Refining an antibody Fv against a DUF4157 domain-containing protein

The target, a DUF4157 domain-containing protein from Bacteroidota: MIVIVNKYFMRKGFAGITLWPFVILRNKGLKQDPVFLNHERIHYKQQAELLVIPFYIWYFLEFILKYAFYKDPYLTYRNLSFEREAYSHERDLAYCSKRKLWSFTRFLSRKA

The starting Fv: VH: QVQLQESGPGLVKPSETLSLTCTVSGFSNYGNSYHWVRQAPGKGLEWLGVIFASGYTNYNTPFTSRLTISVDTSKNQFSLKLSSVTAADTAVYYCARRDEDYNMHWGQGTLVTVSS VL: EIVLTQSPDFQSVTPKEKVTITCRASQSVEKYLHWYQQKPDQSPKLLIKHATQSLSGIPSRFSGSGSGTDFTLTINSLEAEDAATYYCQQDDKLPYTFGQGTKLEIK

In silico complex, binder last:
């Protein structure tokens, strides 16, 4: 995982994004927030196991399907399987070392 | 325009807990970190600790057992609690915000005196 | 812990002269060294971020240089309003630290 700090890659209001094999952060302080980095590291694992491009296709399609139900962008975002896995485990800094393949599939249903 | 303001008691008795709150106009979780810094009279700046947007905290080594920094996003506030204070804790306390563009915004500071 | 040592501790300077303040880190902080100005009874003010980057609204006479362990703040033509205490600060590694400060006075 290659961490890059570059504010010009991002719009105002965005703190970081995972684009395998890179994690791009808006500023240096985010590298020193281990919970934030772990959240992005979980996305790094998700992208790697789905061979990157299929991850983005799934992410987009899941967003559209769940947006039709939730009708709110933020609520939709928080209920994506990938994001639910990441938010559920971001405080467990050892999670990625013990994460099994396809762990995000446990979060596909609307309910945790 | 981001503004920060410290509030809390200016006088604290030894062995008690010093408690301060910083109110932040335009509070934001994205890319920001929130800091407490103090300055004893006639002395230099001393970094106390940080709370990141995630809620993760890190404290300067001498304070790890006595210091708690917390955030209340619903009130746009973050707080400092320093337990078991002594006269050595008399200082001006500053709250500060490091924004997503890495600018630093400071409160005006509040003097806290530890005296019997 | 990274110790930042500033030099000089104090300097009395004639207006219009060039002033150089140095900051030495006990280990490399790469470019993650920042300069603050603090006037009496005021909050610190960020002048230079990431060793060399001036903030908007900071007079052009202030400049920063250096990387790794040796850093310099330069005031090219000192003005009366520049009388203040200057601090370097690193945030490359936790815990974050400040230098001891350099007090500038006007002769």
């Amino acid at each position: 995982m290659i961490v890059i700090v570059n504010k010009y890659f991002m719009r105002k209001g965005f703190a970081g994004i995972t684009l395998w094999p890179f994690v791009i952060l808006r500023n240096k302080g985010l590298k020193q927030d281990p919970v934030f980095l772990n959240h992005e590291r979980i996305h790094y694992k998700q992208q790697a196991e789905l061979l990157v491009i299929p991850f983005y296709i799934w992410y987009f399609l899941e967003f559209i399907l769940k947006y039709a139900f939730y009708k709110d962008p933020y609520l939709t975002y928080r209920n994506l399987s990938f994001e639910r896995e990441a938010y559920s485990h971001e405080r467990d800094l050892a999670y990625c070392s013990k994460r099994k393949l396809w762990s995000f599939t446990r979060f596909l249903s609307r309910k945790a | 325009q981001v503004q920060l303001q410290e509030s809390g008691p200016g006088l604290v008795k030894p062995s008690e807990t010093l408690s301060l709150t910083c109110t932040v106009s335009g509070f934001s979780n994205y890319g920001n970190s929130y800091h407490w810094v103090r300055q004893a009279p006639g002395k230099g700046l001393e970094w106390l600790g940080v709370i990141f947007a995630s809620g993760y905290t890190n404290y300067n080594t001498p304070f790890t057992s006595r210091l708690t920094i917390s955030v209340d996003t619903s009130k746009n506030q973050f707080s400092l609690k320093l337990s078991s204070v002594t006269a050595a804790d008399t200082a001006v306390y500053y709250c500060a915000r490091r924004d997503e563009d890495y600018n630093m915004h400071w409160g005006q500071g509040t003097l806290v005196t530890v005296s019997s | 812990e990274i110790v930042l040592t500033q030099s000089p501790d104090f300097q009395s300077v004639t207006p219009k002269e060039k002033v150089t303040i140095t900051c030495r880190a006990s280990q490399s902080v790469e470019k993650y060294l920042h300069w603050y100005q603090q006037k009496p009874d005021q909050s610190p003010k960020l002048l230079i971020k990431h060793a060399t980057q001036s903030l908007s609204g900071i007079p052009s006479r202030f400049s920063g240089s250096g990387s790794g362990t040796d850093f310099t703040l330069t005031i090219n033509s000192l003005e009366a309003e520049d009388a203040a205490t200057y601090y370097c600060q690193q945030d490359d590694k936790l815990p974050y630290t400040f230098g001891q400060g350099t007090k500038l006075e006007i002769k």

Binder residues are marked HC (heavy chain) or LC (light chain), and unmarked residues belong to the target. Numbering is sequential along each chain.

The site centres on R26 through F36, which runs from basic and polar residues, past acidic D33, into a hydrophobic patch. CDR-H3 meets R26, N27 and K28, while CDR-H2 covers Q32 through V35 and reaches R91. CDR-H1 touches G13 and N27, and the light chain engages K28 and Q32. Every structure and binding outcome here is computed, and none has been checked by experiment.

1. All told, the HC Y102->F variant is predicted to bind no differently from the starting design. This CDR-H3 ring still rests against N27 and K28 and now reaches G29, while LC D92 adds a backbone hydrogen bond to K28. The tyrosine hydroxyl appears dispensable. The starting design remains the incumbent, the running best on which each trial builds.

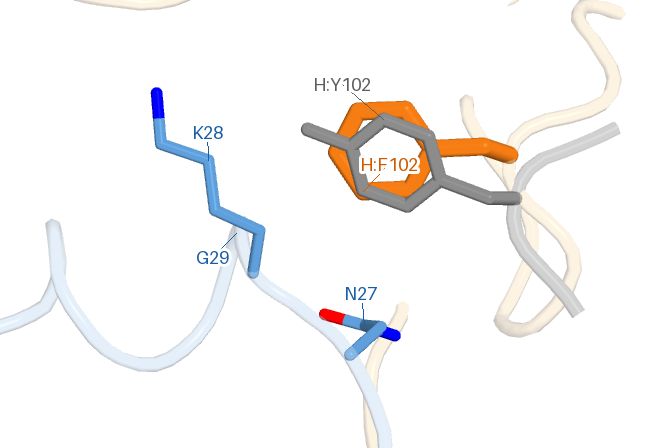
HC Y102->F beside N27, K28 and G29, with the old side chain gray, the new one orange and target residues blue. The close-ups each come from a single predicted structure, whose polar contacts are dashed; a bond that most other predictions lack is treated as absent in the text.

2. For HC S54->W, the prediction is a large loss of affinity. The CDR-H2 serine hydrogen-bonds to D33, lies against V35 and makes a backbone hydrogen bond to R91. The variant cannot be placed reliably on the target, so its contacts are unknown, but an indole is plausibly too bulky here. The serine stays.

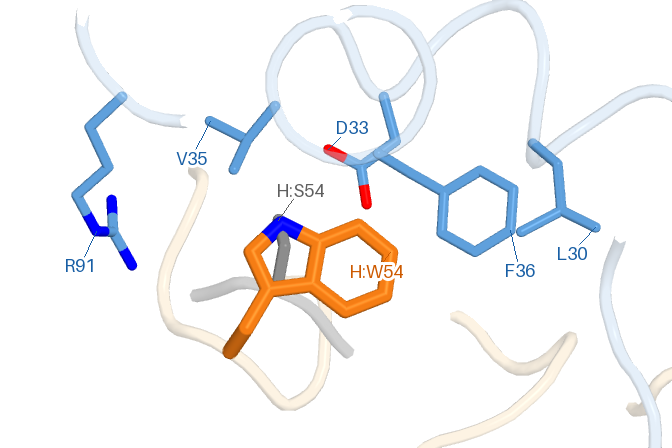
HC S54->W laid onto the incumbent's pose, near L30, D33, V35, F36 and R91.

3. Computed affinity following HC Y102->E turns out higher. Glutamate keeps the contact with N27 and trades the ring's packing against K28 for a hydrogen bond to that residue's backbone. LC D92 also gains a backbone hydrogen bond to K28, and LC L94 settles against Q32. A flexible acid may suit this basic, polar stretch better than either aromatic ring. The variant becomes the incumbent.

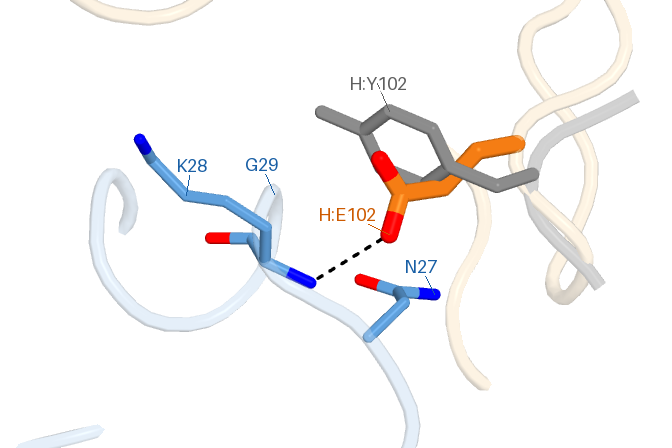
HC Y102->E with N27, K28 and G29.

4. The HC S54->V/HC Y56->K variant is predicted to bind far more weakly. In the incumbent, HC S54 bonds to D33 while its CDR-H2 neighbour HC Y56 covers D33, P34 and V35. No dependable model of the new complex emerges. Valine lacks the hydroxyl and lysine lacks the flat ring, so either or both could be responsible. Neither is kept.

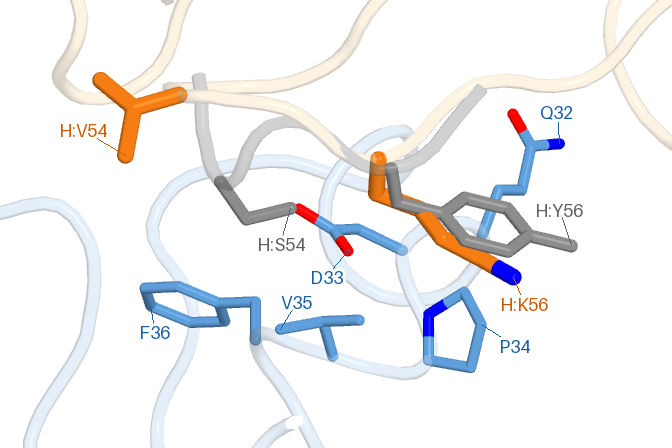
HC S54->V/HC Y56->K superimposed on the incumbent's pose, beside Q32 through F36.

5. The pair HC G31->Y/LC K93->S is modelled as affinity-neutral. In CDR-H1, glycine's backbone hydrogen bond to N27 gives way to a tyrosine that lies along G13, F14 and A15 and bonds to the backbones of G13 and A15. The CDR-L3 position only grazes Q32 with either residue, and HC Y56 loses contact with D33. New contacts need not bring a net gain, and the incumbent stands.

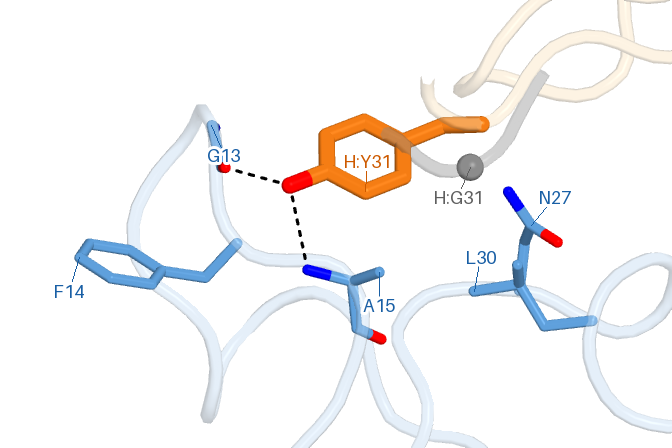
HC G31->Y with G13, F14, A15, N27 and L30.

6. Predicted affinity following HC Y30->I/LC D92->S is essentially unchanged. Isoleucine in CDR-H1 keeps the G13 contact and adds A15. Serine in CDR-L3 retains the backbone hydrogen bond to Q32 but gives up the salt bridge and backbone bond to K28. Neighbouring LC D91 picks up both, suggesting that either acid can serve this lysine. The pair is set aside.

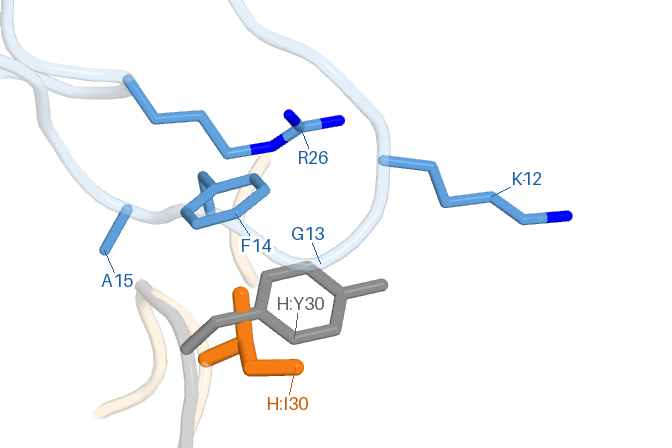
HC Y30->I near K12 through A15 and R26.

7. On balance, the HC R98->E variant is expected to bind much as the incumbent does. The CDR-H3 arginine only brushes G29 and Q32, and glutamate finds no lasting partner on the target. Elsewhere, LC D91 gains a backbone hydrogen bond to K28, LC D92 loses its salt bridge, and HC Y56 slips off D33. The charge reversal is probably tolerated because the position is peripheral. It is not carried forward.

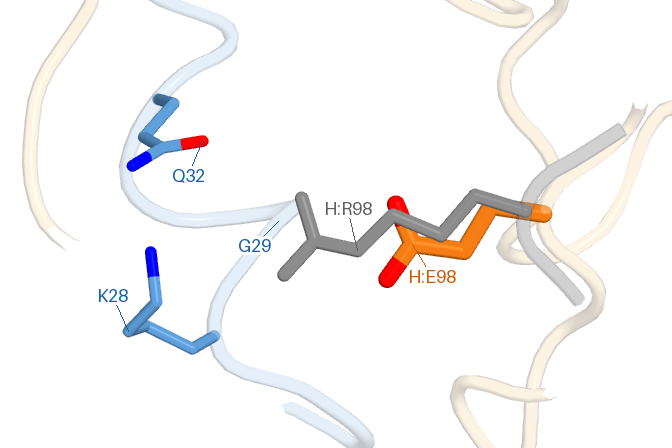
HC R98->E with K28, G29 and Q32.

8. The prediction for HC S54->D/HC E102->D is sharply reduced affinity. HC D54 preserves the V35 and R91 contacts, but replaces the hydrogen bond to D33 with a negative charge close to that acid. The shorter HC D102 loses the bond to the K28 backbone and only skims N27, K28 and G29. Repulsion from D33 is a likely cause, although lost reach in CDR-H3 may contribute. Both substitutions are dropped.

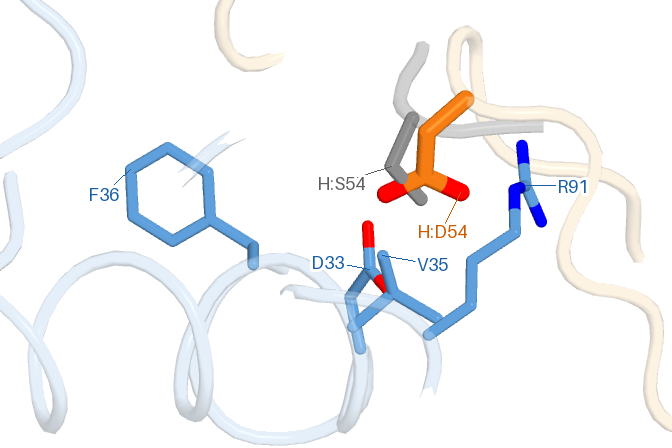
HC S54->D with D33, V35, F36 and R91.

9. Modelled affinity after HC G31->S/HC E100->W comes out about the same. The CDR-H3 tryptophan keeps glutamate's R26 contact and backbone hydrogen bond to N27, and spreads across G13, F14 and A15. HC S31, however, loses glycine's N27 bond and makes no stable contact. Also gone are HC D101's salt bridge to R26, HC E102's bond to K28 and HC Y56's contact with D33. Gains and losses may cancel, and the incumbent stays.

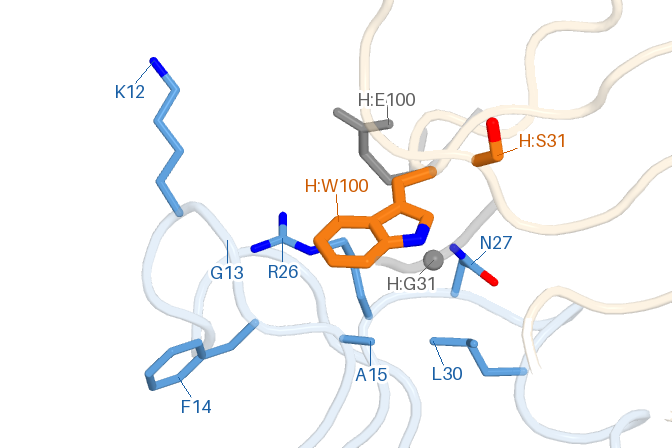
HC G31->S/HC E100->W among K12 through A15, R26, N27 and L30.

10. All told, the HC G31->A/HC S54->T variant is predicted to bind more strongly. Each substitution adds a methyl group. Alanine keeps the N27 backbone bond and touches A15, while threonine keeps serine's hydrogen bonds and extends its packing from V35 to D33 and F36. HC E100 gains contact with K12 and a bond to the G13 backbone, though HC Y30 leaves G13 and HC E102 loses its K28 bond. Filling space while preserving the hydroxyl plausibly helps, but this trial cannot divide the credit. Both enter the incumbent.

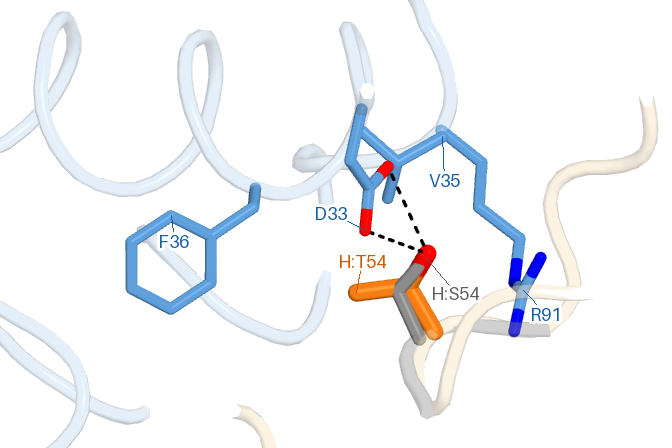
HC S54->T with D33, V35, F36 and R91.

11. The pair HC D101->T/LC L94->E is computed to be affinity-reducing. HC D101 in CDR-H3 now forms salt bridges with K12 and R26, whereas threonine holds on to neither. In CDR-L3, leucine's packing against Q32 dwindles to a glancing touch with glutamate. HC E100 also loses K12 and G13, while HC E102 and LC D91 gain hydrogen bonds to K28. Lost charge pairing is a reasonable explanation, though the leucine may matter too. Neither substitution is kept.

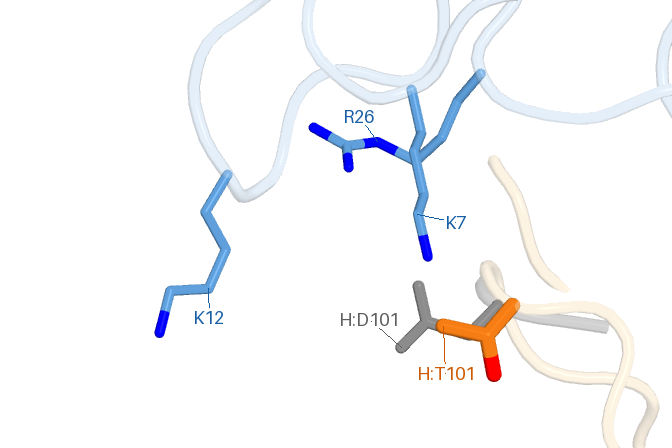
HC D101->T near K7, K12 and R26.

12. Predicted affinity following HC Y30->R turns out higher. In the incumbent, this CDR-H1 tyrosine leans on F36. Arginine keeps that contact, adds Y87 and forms a salt bridge with E90. It seems to suit the spot because its long side chain can lie against aromatic rings while delivering a positive charge, which neither tyrosine nor isoleucine supplies. This variant becomes the incumbent.

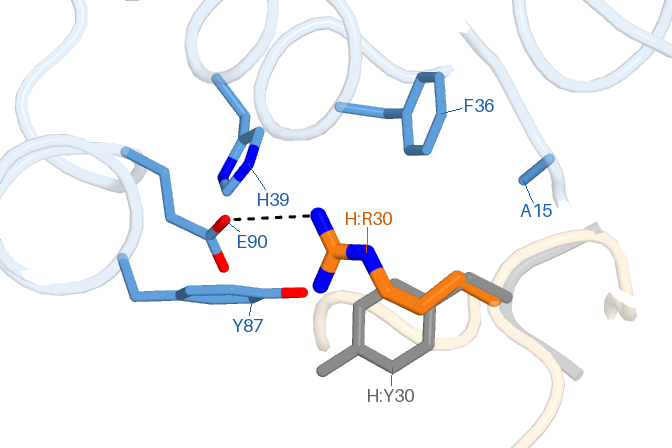
HC Y30->R with A15, F36, H39, Y87 and E90.

13. Overall, the HC Y56->I/HC D99->N variant is expected to bind more weakly. Isoleucine still meets P34 and V35 but no longer covers D33, and the CDR-H3 position scarcely reaches N27 with either residue. The D33 contact has lapsed before without cost, so the contacts do not fully explain the result. Losing the broad ring or the negative charge may matter. The incumbent is retained.

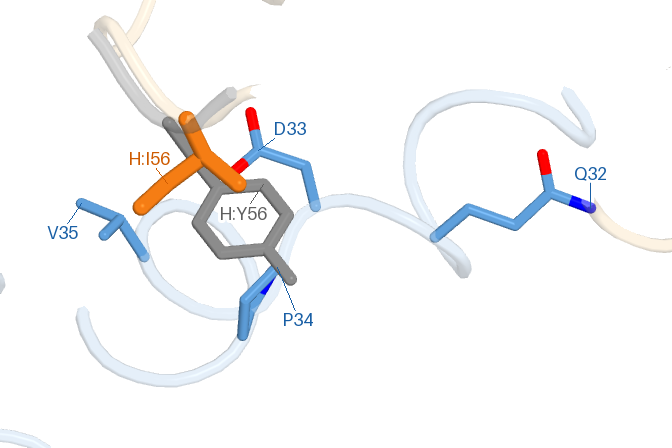
HC Y56->I beside Q32, D33, P34 and V35.

14. LC D92->N is predicted to be affinity-neutral. The amide keeps the backbone hydrogen bond to Q32 and offers K28 a hydrogen bond in place of the salt bridge and backbone bond. Together with trials 6 and 7, this suggests that a salt bridge from this CDR-L3 position is optional. The aspartate stays.

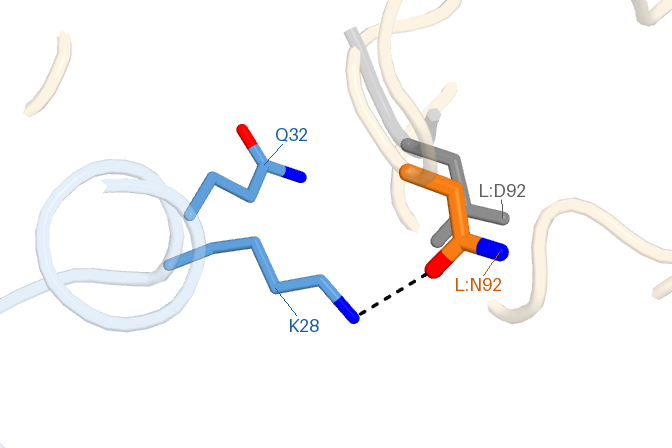
LC D92->N with K28 and Q32.

15. Computed affinity following LC Y96->N is about the same. The CDR-L3 tyrosine both hydrogen-bonds to Q32 and presses against it, whereas the shorter asparagine makes no persistent target contact. The contacts do not explain why this loss is tolerated, and the tyrosine may contribute less than its position suggests. The incumbent is unchanged.

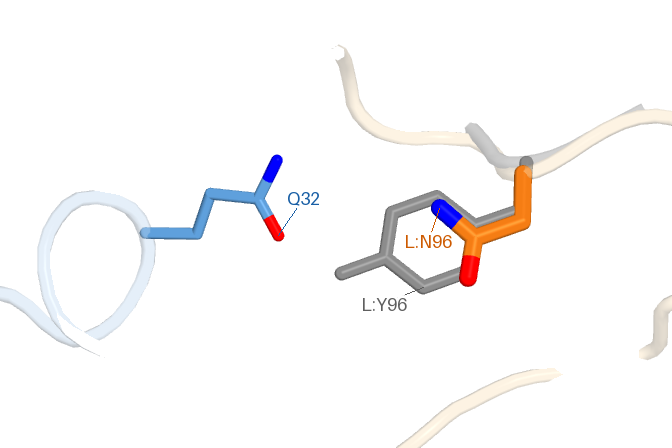
LC Y96->N with Q32.

16. All told, the LC Y32->N variant is modelled as binding no differently. Asparagine in CDR-L1 still lies against K28, so that contact apparently does not require an aromatic ring. HC A31 loses its backbone hydrogen bond to N27 without evident cost. The substitution is not adopted.

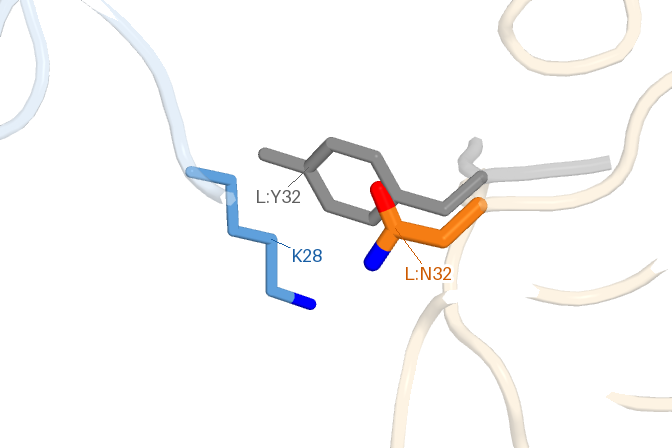
LC Y32->N with K28.

17. The reversion HC A31->G is affinity-neutral in the prediction. Glycine keeps the backbone hydrogen bond to N27 and gives up the methyl contact with A15. Because alanine proves dispensable here, HC T54 is the likelier source of the gain in trial 10, although HC R30 has since changed the background. The alanine stays.

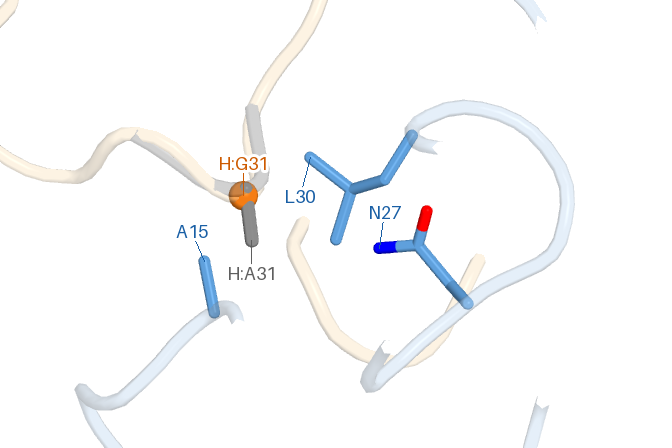
HC A31->G with A15, N27 and L30.

The best design is the incumbent from trial 12, carrying HC Y30->R/HC G31->A/HC S54->T/HC Y102->E and the original light chain. It is predicted to bind far more strongly than the starting Fv, and its interface is modelled with confidence.

Its sequence: VH: QVQLQESGPGLVKPSETLSLTCTVSGFSNRANSYHWVRQAPGKGLEWLGVIFATGYTNYNTPFTSRLTISVDTSKNQFSLKLSSVTAADTAVYYCARRDEDENMHWGQGTLVTVSS VL: EIVLTQSPDFQSVTPKEKVTITCRASQSVEKYLHWYQQKPDQSPKLLIKHATQSLSGIPSRFSGSGSGTDFTLTINSLEAEDAATYYCQQDDKLPYTFGQGTKLEIK

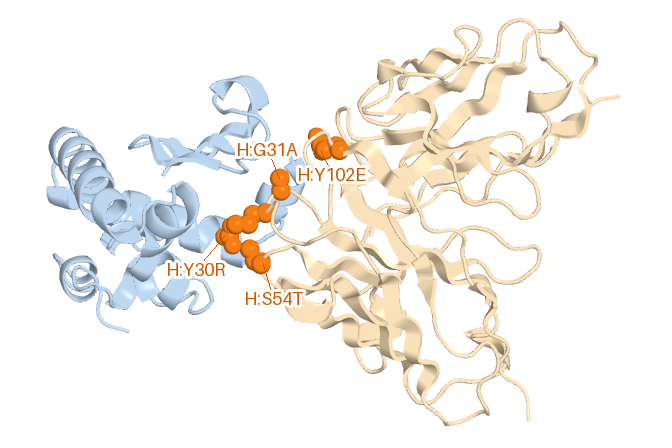
The whole final complex, with the target pale blue, the binder pale orange and side chains that differ from the start as orange spheres.

Against this target, the predictions favor a heavy chain that matches local charge and fits closely around D33. HC position 54 does best with a small hydroxyl-bearing side chain, apparently threonine above all, which bonds to D33 while touching V35 and F36. HC position 30 favors arginine, lying against F36 and Y87 and pairing with E90. CDR-H3 favors glutamate over an aromatic ring at HC position 102, beside N27, while HC E100 and HC D101 face the basic K12 and R26 patch. Keeping HC D101 acidic and HC Y56 aromatic over P34 and V35 looks prudent, though both inferences rest on paired substitutions.

The predictions argue most strongly against bulk at HC position 54, and variants that put valine or an acid there also fare badly, each alongside another substitution. There is more freedom at HC positions 31 and 98 and at LC positions 32, 92, 93 and 96, where the substitutions tried show no clear effect of their own on predicted binding.